Antibody Fv variants against an MmcQ/YjbR family DNA-binding protein from Actinomycetota bacterium

Target sequence (residues cited without a prefix): MVSWSEVEGIIATFRTCVPVAGDRREWCVNKKAIAWDRPLSQRDLKALGDQAPRGEVMAVHLPDVMIRDAWVQTVPGPCFVSPHFANYPAVLVDLEKADLQLVTELLNESYEYLLTR

Starting Fv (heavy chain H: and light chain L:, each numbered sequentially): VH: EVQLVQSGAEVKKPGASVKVSCEASGYTFTSHFLNWVRQATGQGPEWMGWMHPDSGNTGYAQKFQGRVTLTGDTSISTAYMELSSLRSEDTAVYYCARDPGFRFDDDETPEDLWGRGTLVTVSS VL: DIVMTQSPSILSASVGDRVTITCRASQTVWDVLAWYQQKPAEAPKLLIYKASNLQSGVPSRFSGSGSGTEFTLTISSLQPDDFGIYYCQQHFDSPENFGQGTKVEIK

Predicted structure:
Amino acid sequence: MVSWSEVEGIIATFRTCVPVAGDRREWCVNKKAIAWDRPLSQRDLKALGDQAPRGEVMAVHLPDVMIRDAWVQTVPGPCFVSPHFANYPAVLVDLEKADLQLVTELLNESYEYLLTR
Amino acid sequence: EVQLVQSGAEVKKPGASVKVSCEASGYTFTSHFLNWVRQATGQGPEWMGWMHPDSGNTGYAQKFQGRVTLTGDTSISTAYMELSSLRSEDTAVYYCARDPGFRFDDDETPEDLWGRGTLVTVSS
Amino acid sequence: DIVMTQSPSILSASVGDRVTITCRASQTVWDVLAWYQQKPAEAPKLLIYKASNLQSGVPSRFSGSGSGTEFTLTISSLQPDDFGIYYCQQHFDSPENFGQGTKVEIK
Repeated sequence: MVSWSEVEGIIATFRTCVPVAGDRREWCVNKKAIAWDRPLSQRDLKALGDQAPRGEVMAVHLPDVMIRDAWVQTVPGPCFVSPHFANYPAVLVDLEKADLQLVTELLNESYEYLLTR
Repeated sequence: EVQLVQSGAEVKKPGASVKVSCEASGYTFTSHFLNWVRQATGQGPEWMGWMHPDSGNTGYAQKFQGRVTLTGDTSISTAYMELSSLRSEDTAVYYCARDPGFRFDDDETPEDLWGRGTLVTVSS
Repeated sequence: DIVMTQSPSILSASVGDRVTITCRASQTVWDVLAWYQQKPAEAPKLLIYKASNLQSGVPSRFSGSGSGTEFTLTISSLQPDDFGIYYCQQHFDSPENFGQGTKVEIK
């Protein structure tokens, strides 16, 4: 289980990463969201059924769909996608199932990519 | 009311610098990014760069790297665009525009907020 | 840099016509594309954001479609107030380039 405070702690190590004003947590690098609080929609809940995460869900921007799919395949419990995200280069993270090492690795990969963009 | 108020028109000689101001009112200056865009007569708009008022972070189009400096003063909610080593081809209207940034699957309506523009004329 | 190419460059049409303007990106911009209308001596006015979402206060005769590299702005029934220049802009990657513009002239 990873809390939003722990996510914020990792984000704070990224020199160019800034929070974005709004109702939900979002952070950007070069005006692109690196990560954001992404509650499951009704469409997501229908598609995922009984397997839908029950806790907090974070989206993380990744370099491309191939890299996103590799994360989902290697860490299938905490990392997932919904049909809405199928063609976006982003992964959904169940923060209840994730550990701090996983979240740190995901955010570092995203940051390294976005920093050059 | 929510608005971006830009400084007035400028006439400059080649080799000089210009500094255009953009004062935000009616919203929290530090809550959004600002873009700078210019447009020469008869041409399409040209994106120059962005600035984040809270952090001071910037990004520039490569074409302007080394000549443009984007800054802000949060105490007076004002952004600045400075362009150096002016040439006649820098004659254009310069706009500041508010930008919420970008995230995938964001269906929220953005706010469309542009300054009225500042004409900069570079002539010998 | 991502290059945005619009067609046609100039479009002459009559009031009531359905008009279509296209915009092509040299690389995917996903759906991170906006359409603007510009009248003489004014800043661009946002019409469509995120490829297909109609901006508040914009007439419903305007619509946008597309994703990836191919995008379309459609005016279902052209009105006299619709003349001007239309631009697409991608907001996905720096520099956030505009298309070269499409001038819409009313016959």

All structures and binding effects described here are computed predictions, which only experiments could confirm.

Variant 1. The mutation H:H52Y replaced a CDR-H2 histidine that rested against V18, in a loop of the target. The variant ranked worse than the starting design, which remained the current lead. The tyrosine still lay against V18 and added a hydrogen bond to the backbone of P19, while H:F33 picked up a contact with V20. However, H:N57 lost its hydrogen bond to the T16 backbone, and L:W30 lost touch with N87. The larger ring may have been hard to accommodate without disturbing the fit elsewhere.

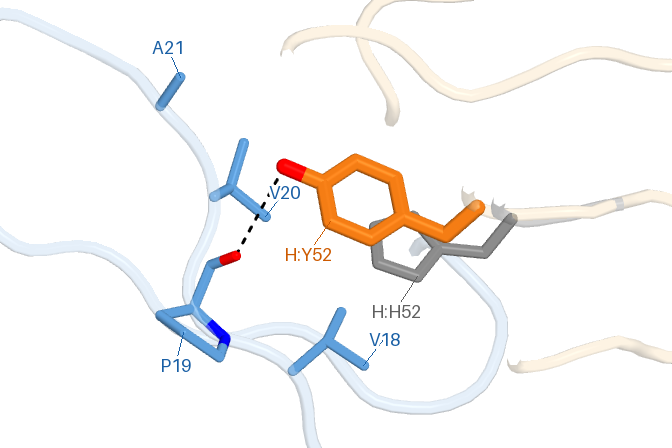
H:H52Y is shown with target V18, P19, V20 and A21, with the old side chain in gray, the new one in orange and target residues in blue. These views use one predicted model apiece and draw its polar contacts as dashes; a bond that most other predictions lack is treated as absent in the text.

Variant 2. In CDR-H3, H:F102S changed a phenylalanine that lay against K32 and formed main-chain hydrogen bonds with K31 and A33, at the edge of a target strand. This variant was inferior to the current lead by the score. Serine only grazed K31 and A33, and the main-chain pairing was gone, as were the bond from H:N57 to T16 and the contact between H:D105 and Y88. Serine has the same backbone donor and acceptor as phenylalanine, so the bulky side chain had probably helped hold the loop where those groups could pair with the target.

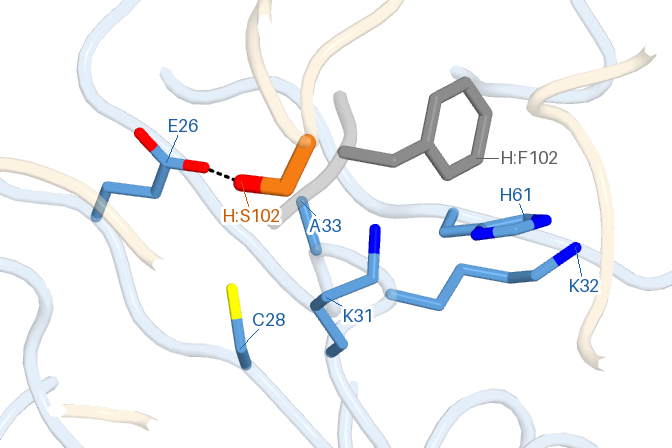
H:F102S is shown with target E26, C28, K31, K32, A33 and H61.

Variant 3. H:F33G removed the CDR-H1 ring that sat against C28 and K31. The design ranked far worse than the current lead, and the mutation was dropped. No reliable bound arrangement was predicted, so there were no new contacts to interpret. In the starting design, K31 was flanked by H:F33 and H:W50, while its charged tip formed salt bridges with H:D99 and L:E96 and a hydrogen bond with H:N35. Glycine probably took away one wall of this pocket and may also have loosened CDR-H1.

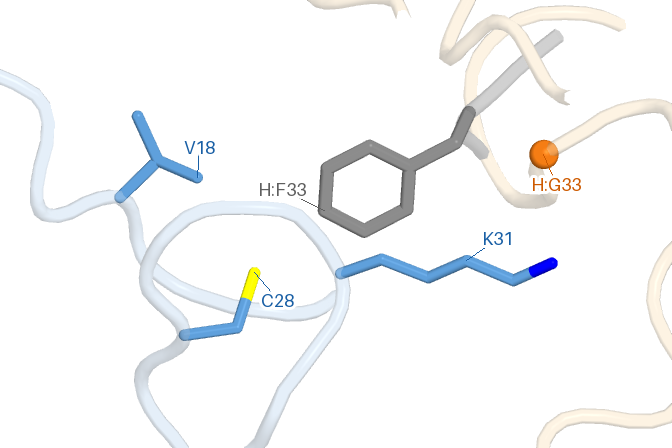
H:F33G is shown with target V18, C28 and K31.

Variant 4. H:E108K reversed the charge of a CDR-H3 residue that had no persistent contact with the target. It ranked better and became the current lead. The lysine formed a salt bridge with E26, a strand residue that H:R103 had also engaged in the starting design. The gain plausibly came from replacing a negative charge near this glutamate with a positive one, which would both relieve repulsion and add attraction.

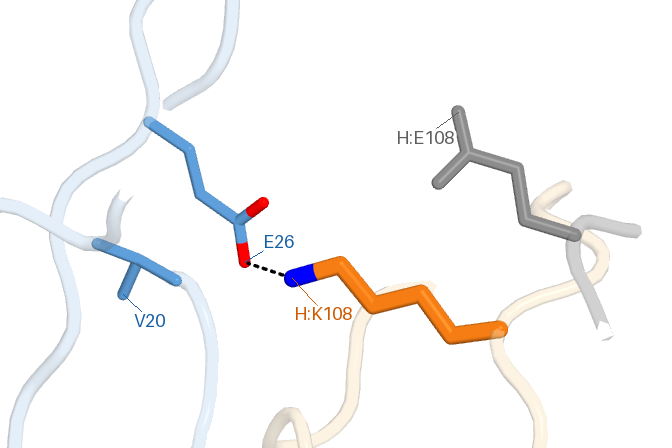
H:E108K is shown with target V20 and E26.

Variant 5. H:D105I altered a CDR-H3 aspartate that, in the current lead, formed a salt bridge with R38, hydrogen-bonded to H84 and leaned on F85. The result was inferior by the score and was not kept. Isoleucine lay against F85 and Y88 but made neither polar interaction. Although those aromatic neighbors might seem to invite a hydrophobic side chain, the nonpolar contact apparently did not compensate for losing the carboxylate.

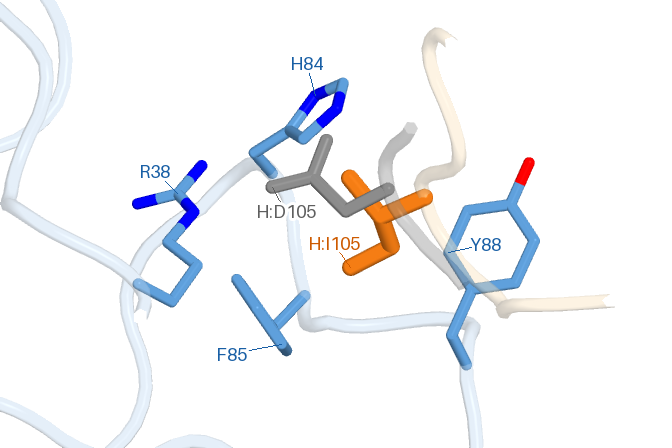
H:D105I is shown with target R38, H84, F85 and Y88.

Variant 6. H:F102D put an acidic residue in place of the phenylalanine whose main chain still paired with K31 and A33. This design ranked far worse than the current lead, and the prediction gave no dependable placement on the target. The neighboring lysines, K31 and K32, were evidently not enough to make a negative charge useful here. As with serine, losing the ring probably undermined the backbone pairing, and the cost of burying a carboxylate may have added to the penalty.

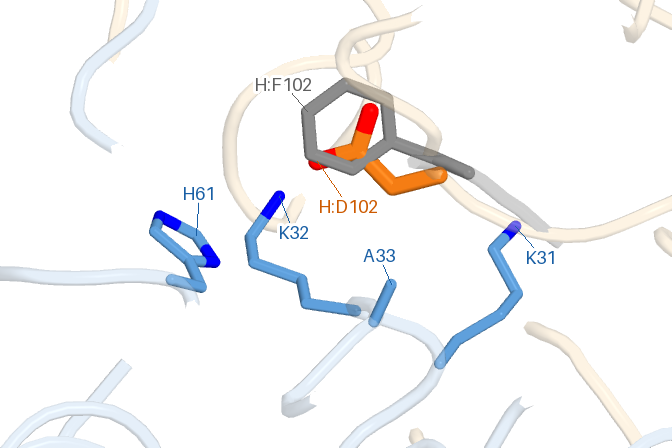
H:F102D is shown with target K31, K32, A33 and H61.

Variant 7. H:N57R lengthened a CDR-H2 residue that hydrogen-bonded to the backbone of T16. The variant was about level with the current lead, so asparagine stayed. Arginine bonded to the backbone of R15 instead and lay along T16 and V18. Exchanging one backbone partner for another, even with extra packing, brought no net predicted benefit, which suggested that this part of the interface was permissive.

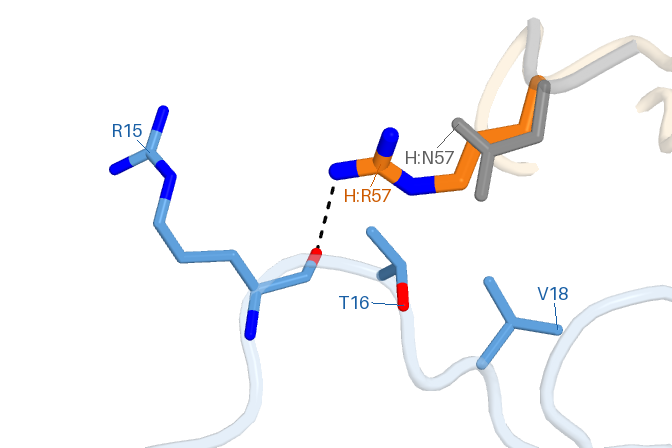
H:N57R is shown with target R15, T16 and V18.

Variant 8. H:F33Y added a hydroxyl to the ring that contacted C28 and K31. The ranking was essentially unchanged, and the current lead kept its phenylalanine. Tyrosine preserved the contact with K31 but not the one with C28. Taken together with the glycine result, this suggested that an aromatic surface beside the lysine was the important feature, and that touching C28 mattered less.

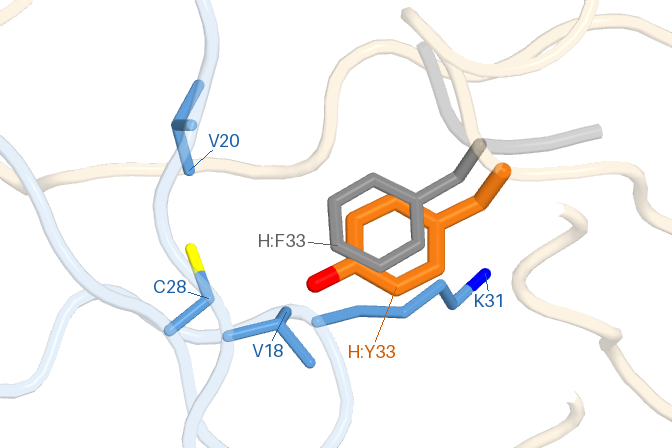
H:F33Y is shown with target V18, V20, C28 and K31.

Variant 9. H:D105K reversed the charge of the aspartate that engaged R38, H84 and F85. By the score it was inferior to the current lead, and it was set aside. Lysine lay against H84, F85 and Y88 without the salt bridge or the hydrogen bond, and it brought a positive charge near R38. Since neutral isoleucine had also ranked worse, the simplest explanation for both was the loss of aspartate's polar interactions, with repulsion a possible extra cost here.

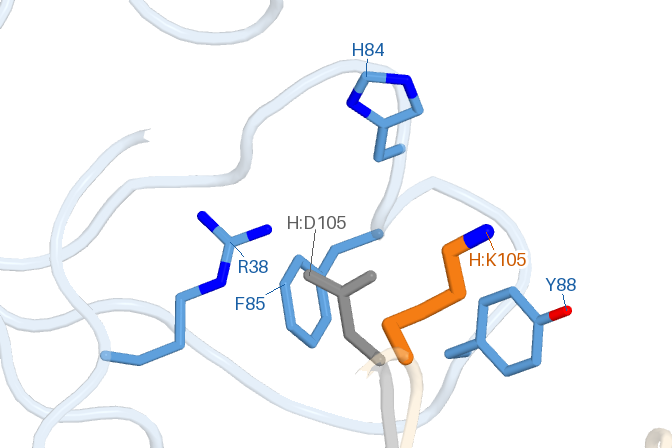
H:D105K is shown with target R38, H84, F85 and Y88.

Variant 10. H:F104P replaced the CDR-H3 phenylalanine that contacted W36, H61, Y88 and P89. The variant was superior by the score and took over as the current lead, with H:E108K still in place. Proline kept the contacts with W36, H61 and P89, giving up only Y88. Around it, H:F102 came against H61, H:R103 against A33 and H:N57 against V18. There were losses too: the salt bridge from H:D105 to R38, the contact of L:W30 with V65, and the hydrogen bond from L:D31 to Y88. The compact proline ring may have restrained CDR-H3 and let its neighbors settle closer to the target strands, outweighing those losses.

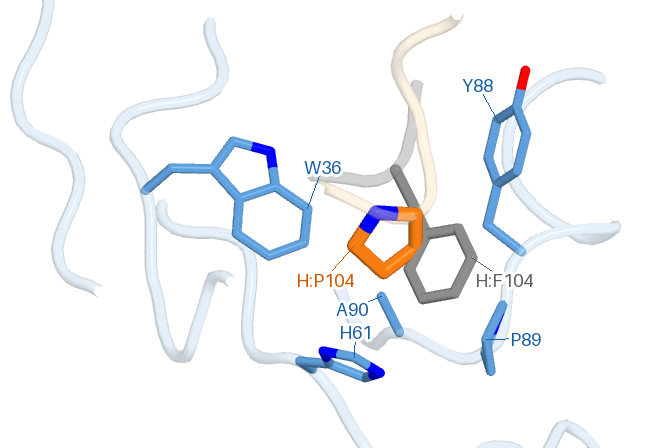
H:F104P is shown with target W36, H61, Y88, P89 and A90.

Variant 11. L:D93E extended a CDR-L3 aspartate by a methylene group. This residue had paired with K32 in the starting design, but in the current lead it lay against R117, the last residue of the target sequence, and formed a salt bridge with it. The variant ranked about the same and was not adopted. Glutamate stayed in contact with R117 without the salt bridge. That ion pair may have contributed little, as often happens with charges at an exposed, mobile chain end.

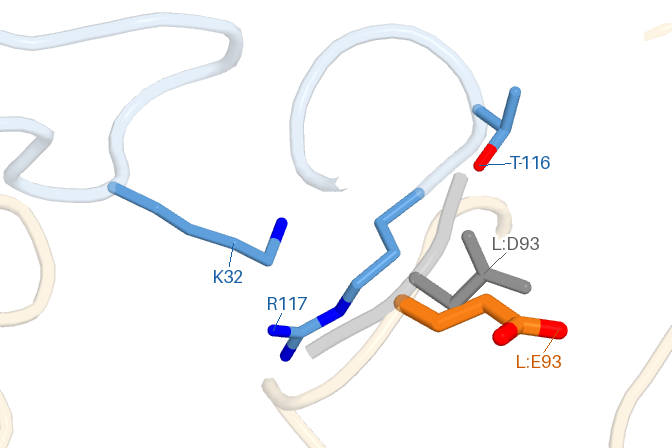
L:D93E is shown with target K32, T116 and R117.

Variant 12. H:H52Y was tested again, now in the lead carrying H:E108K/H:F104P, where the histidine still rested on V18. It ranked far worse than the current lead, and histidine was retained. Tyrosine touched V18, this time without the hydrogen bond to P19. No other contacts changed, so they did not explain the size of the drop. Tyrosine had now been disfavored in both backgrounds, consistent with limited room beside this target loop.

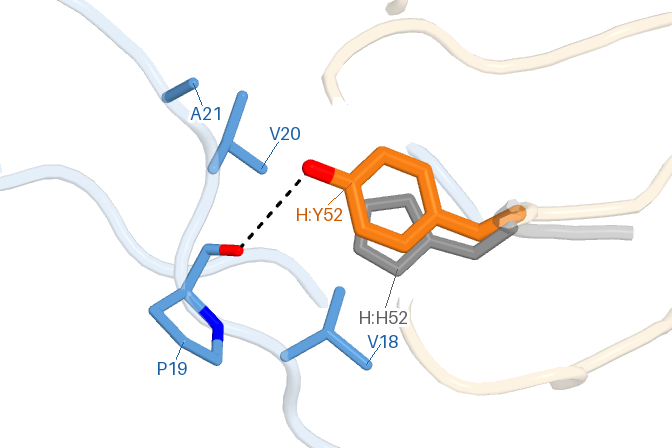
H:H52Y is shown with target V18, P19, V20 and A21.

Variant 13. L:W30Y exchanged the CDR-L1 tryptophan, which then lay against D64 and P89, for a smaller aromatic residue. The design proved inferior by the score, leaving the current lead unchanged. Tyrosine contacted N87, Y88 and P89 but no longer reached D64. Farther away, H:N57 lost its contact with V18, and L:S94 lost its main-chain hydrogen bond with R117. The broader indole ring may have spanned the target loops carrying D64 and P89 in a way that helped orient the whole Fv.

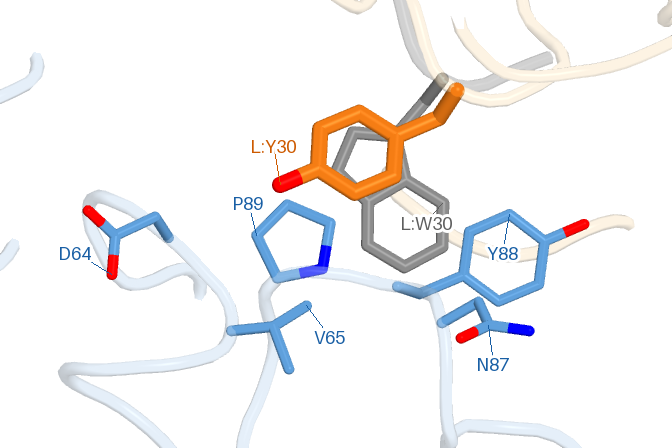
L:W30Y is shown with target D64, V65, N87, Y88 and P89, with the previous binder superimposed on the new pose.

Variant 14. L:S94N changed the CDR-L3 serine whose main chain hydrogen-bonded to that of R117. It ranked better and became the current lead, now H:E108K/H:F104P/L:S94N. Asparagine made the same backbone bond and no new contact, while the neighboring L:D93 lost its packing against R117. The contacts therefore did not account for the gain. An effect on the preferred shape of CDR-L3 was one possibility.

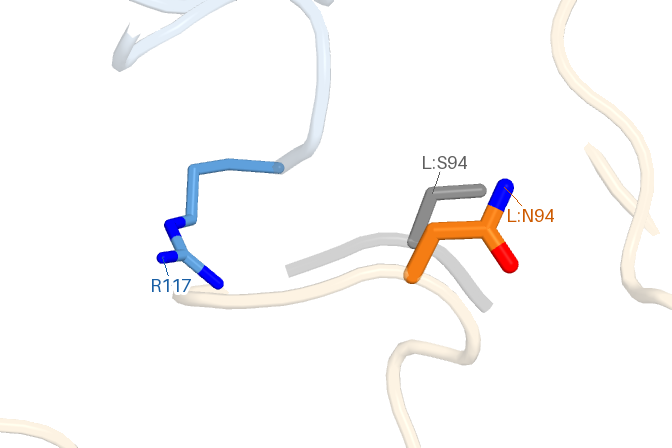
L:S94N is shown with target R117.

Variant 15. H:N57S shortened the asparagine that bonded to the T16 backbone and, in the current lead, also lay against V18. The two designs were comparable by the score, so the lead did not change. Serine only brushed V18 and made no bond to T16, while H:D105 regained its salt bridge with R38. These changes may have offset each other, but the similar result with arginine suggested that position H:57 simply had little influence.

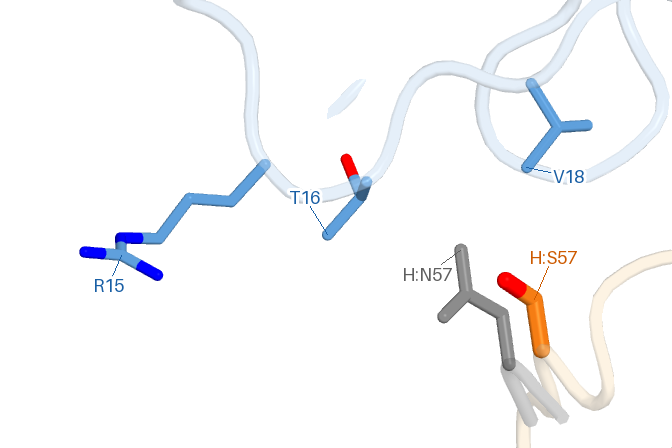
H:N57S is shown with target R15, T16 and V18.

The best design overall was variant 14, H:E108K/H:F104P/L:S94N. It ranked far better than the starting Fv, and its interface was predicted with confidence.

Final Fv sequence: VH: EVQLVQSGAEVKKPGASVKVSCEASGYTFTSHFLNWVRQATGQGPEWMGWMHPDSGNTGYAQKFQGRVTLTGDTSISTAYMELSSLRSEDTAVYYCARDPGFRPDDDKTPEDLWGRGTLVTVSS VL: DIVMTQSPSILSASVGDRVTITCRASQTVWDVLAWYQQKPAEAPKLLIYKASNLQSGVPSRFSGSGSGTEFTLTISSLQPDDFGIYYCQQHFDNPENFGQGTKVEIK

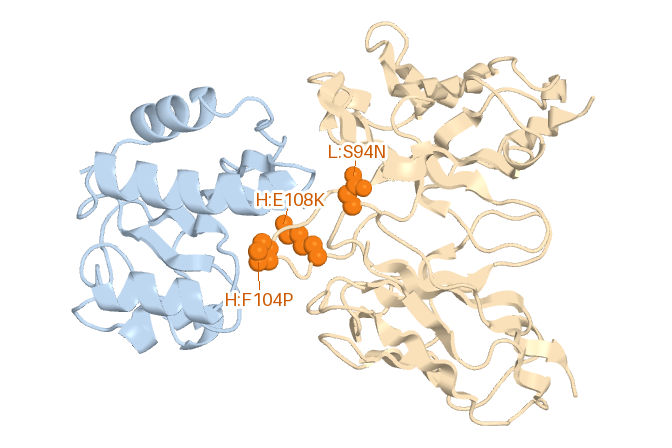
The whole final complex is shown with the target in pale blue, the binder in pale orange and the side chains that differ from the start as orange spheres.

The predictions favored a binder built around target K31 and the adjoining strand. In the final model, H:F33 and H:W50 flanked that lysine, while H:D99, L:E96 and H:N35 met its charged tip. Of these, only H:33 was varied, and phenylalanine and tyrosine served about equally well there. H:F102 supplied the backbone pairing with K31 and A33 and appeared to need its bulky ring. Beside it, proline was preferred to phenylalanine at H:104, against W36, H61 and P89.

Near E26, the predictions favored positive charge. H:R103 held the salt bridge in the final model, and lysine outranked glutamate at H:108, although its own bridge did not persist. Aspartate was preferred at H:105, where it ended up hydrogen-bonded to W36 and nestled against F85 and Y88, so its value probably went beyond the intermittent bridge to R38. At the margins, the predictions favored histidine at H:52 against V18, tryptophan at L:30 against D64 and, for reasons that remained unclear, asparagine at L:94 beside R117. H:57 tolerated both longer and shorter polar residues, and L:93 accepted either acid. The changes to avoid, on the same computed evidence, were glycine at H:33, small polar or acidic residues at H:102, isoleucine or lysine at H:105, and tyrosine at H:52 or L:30.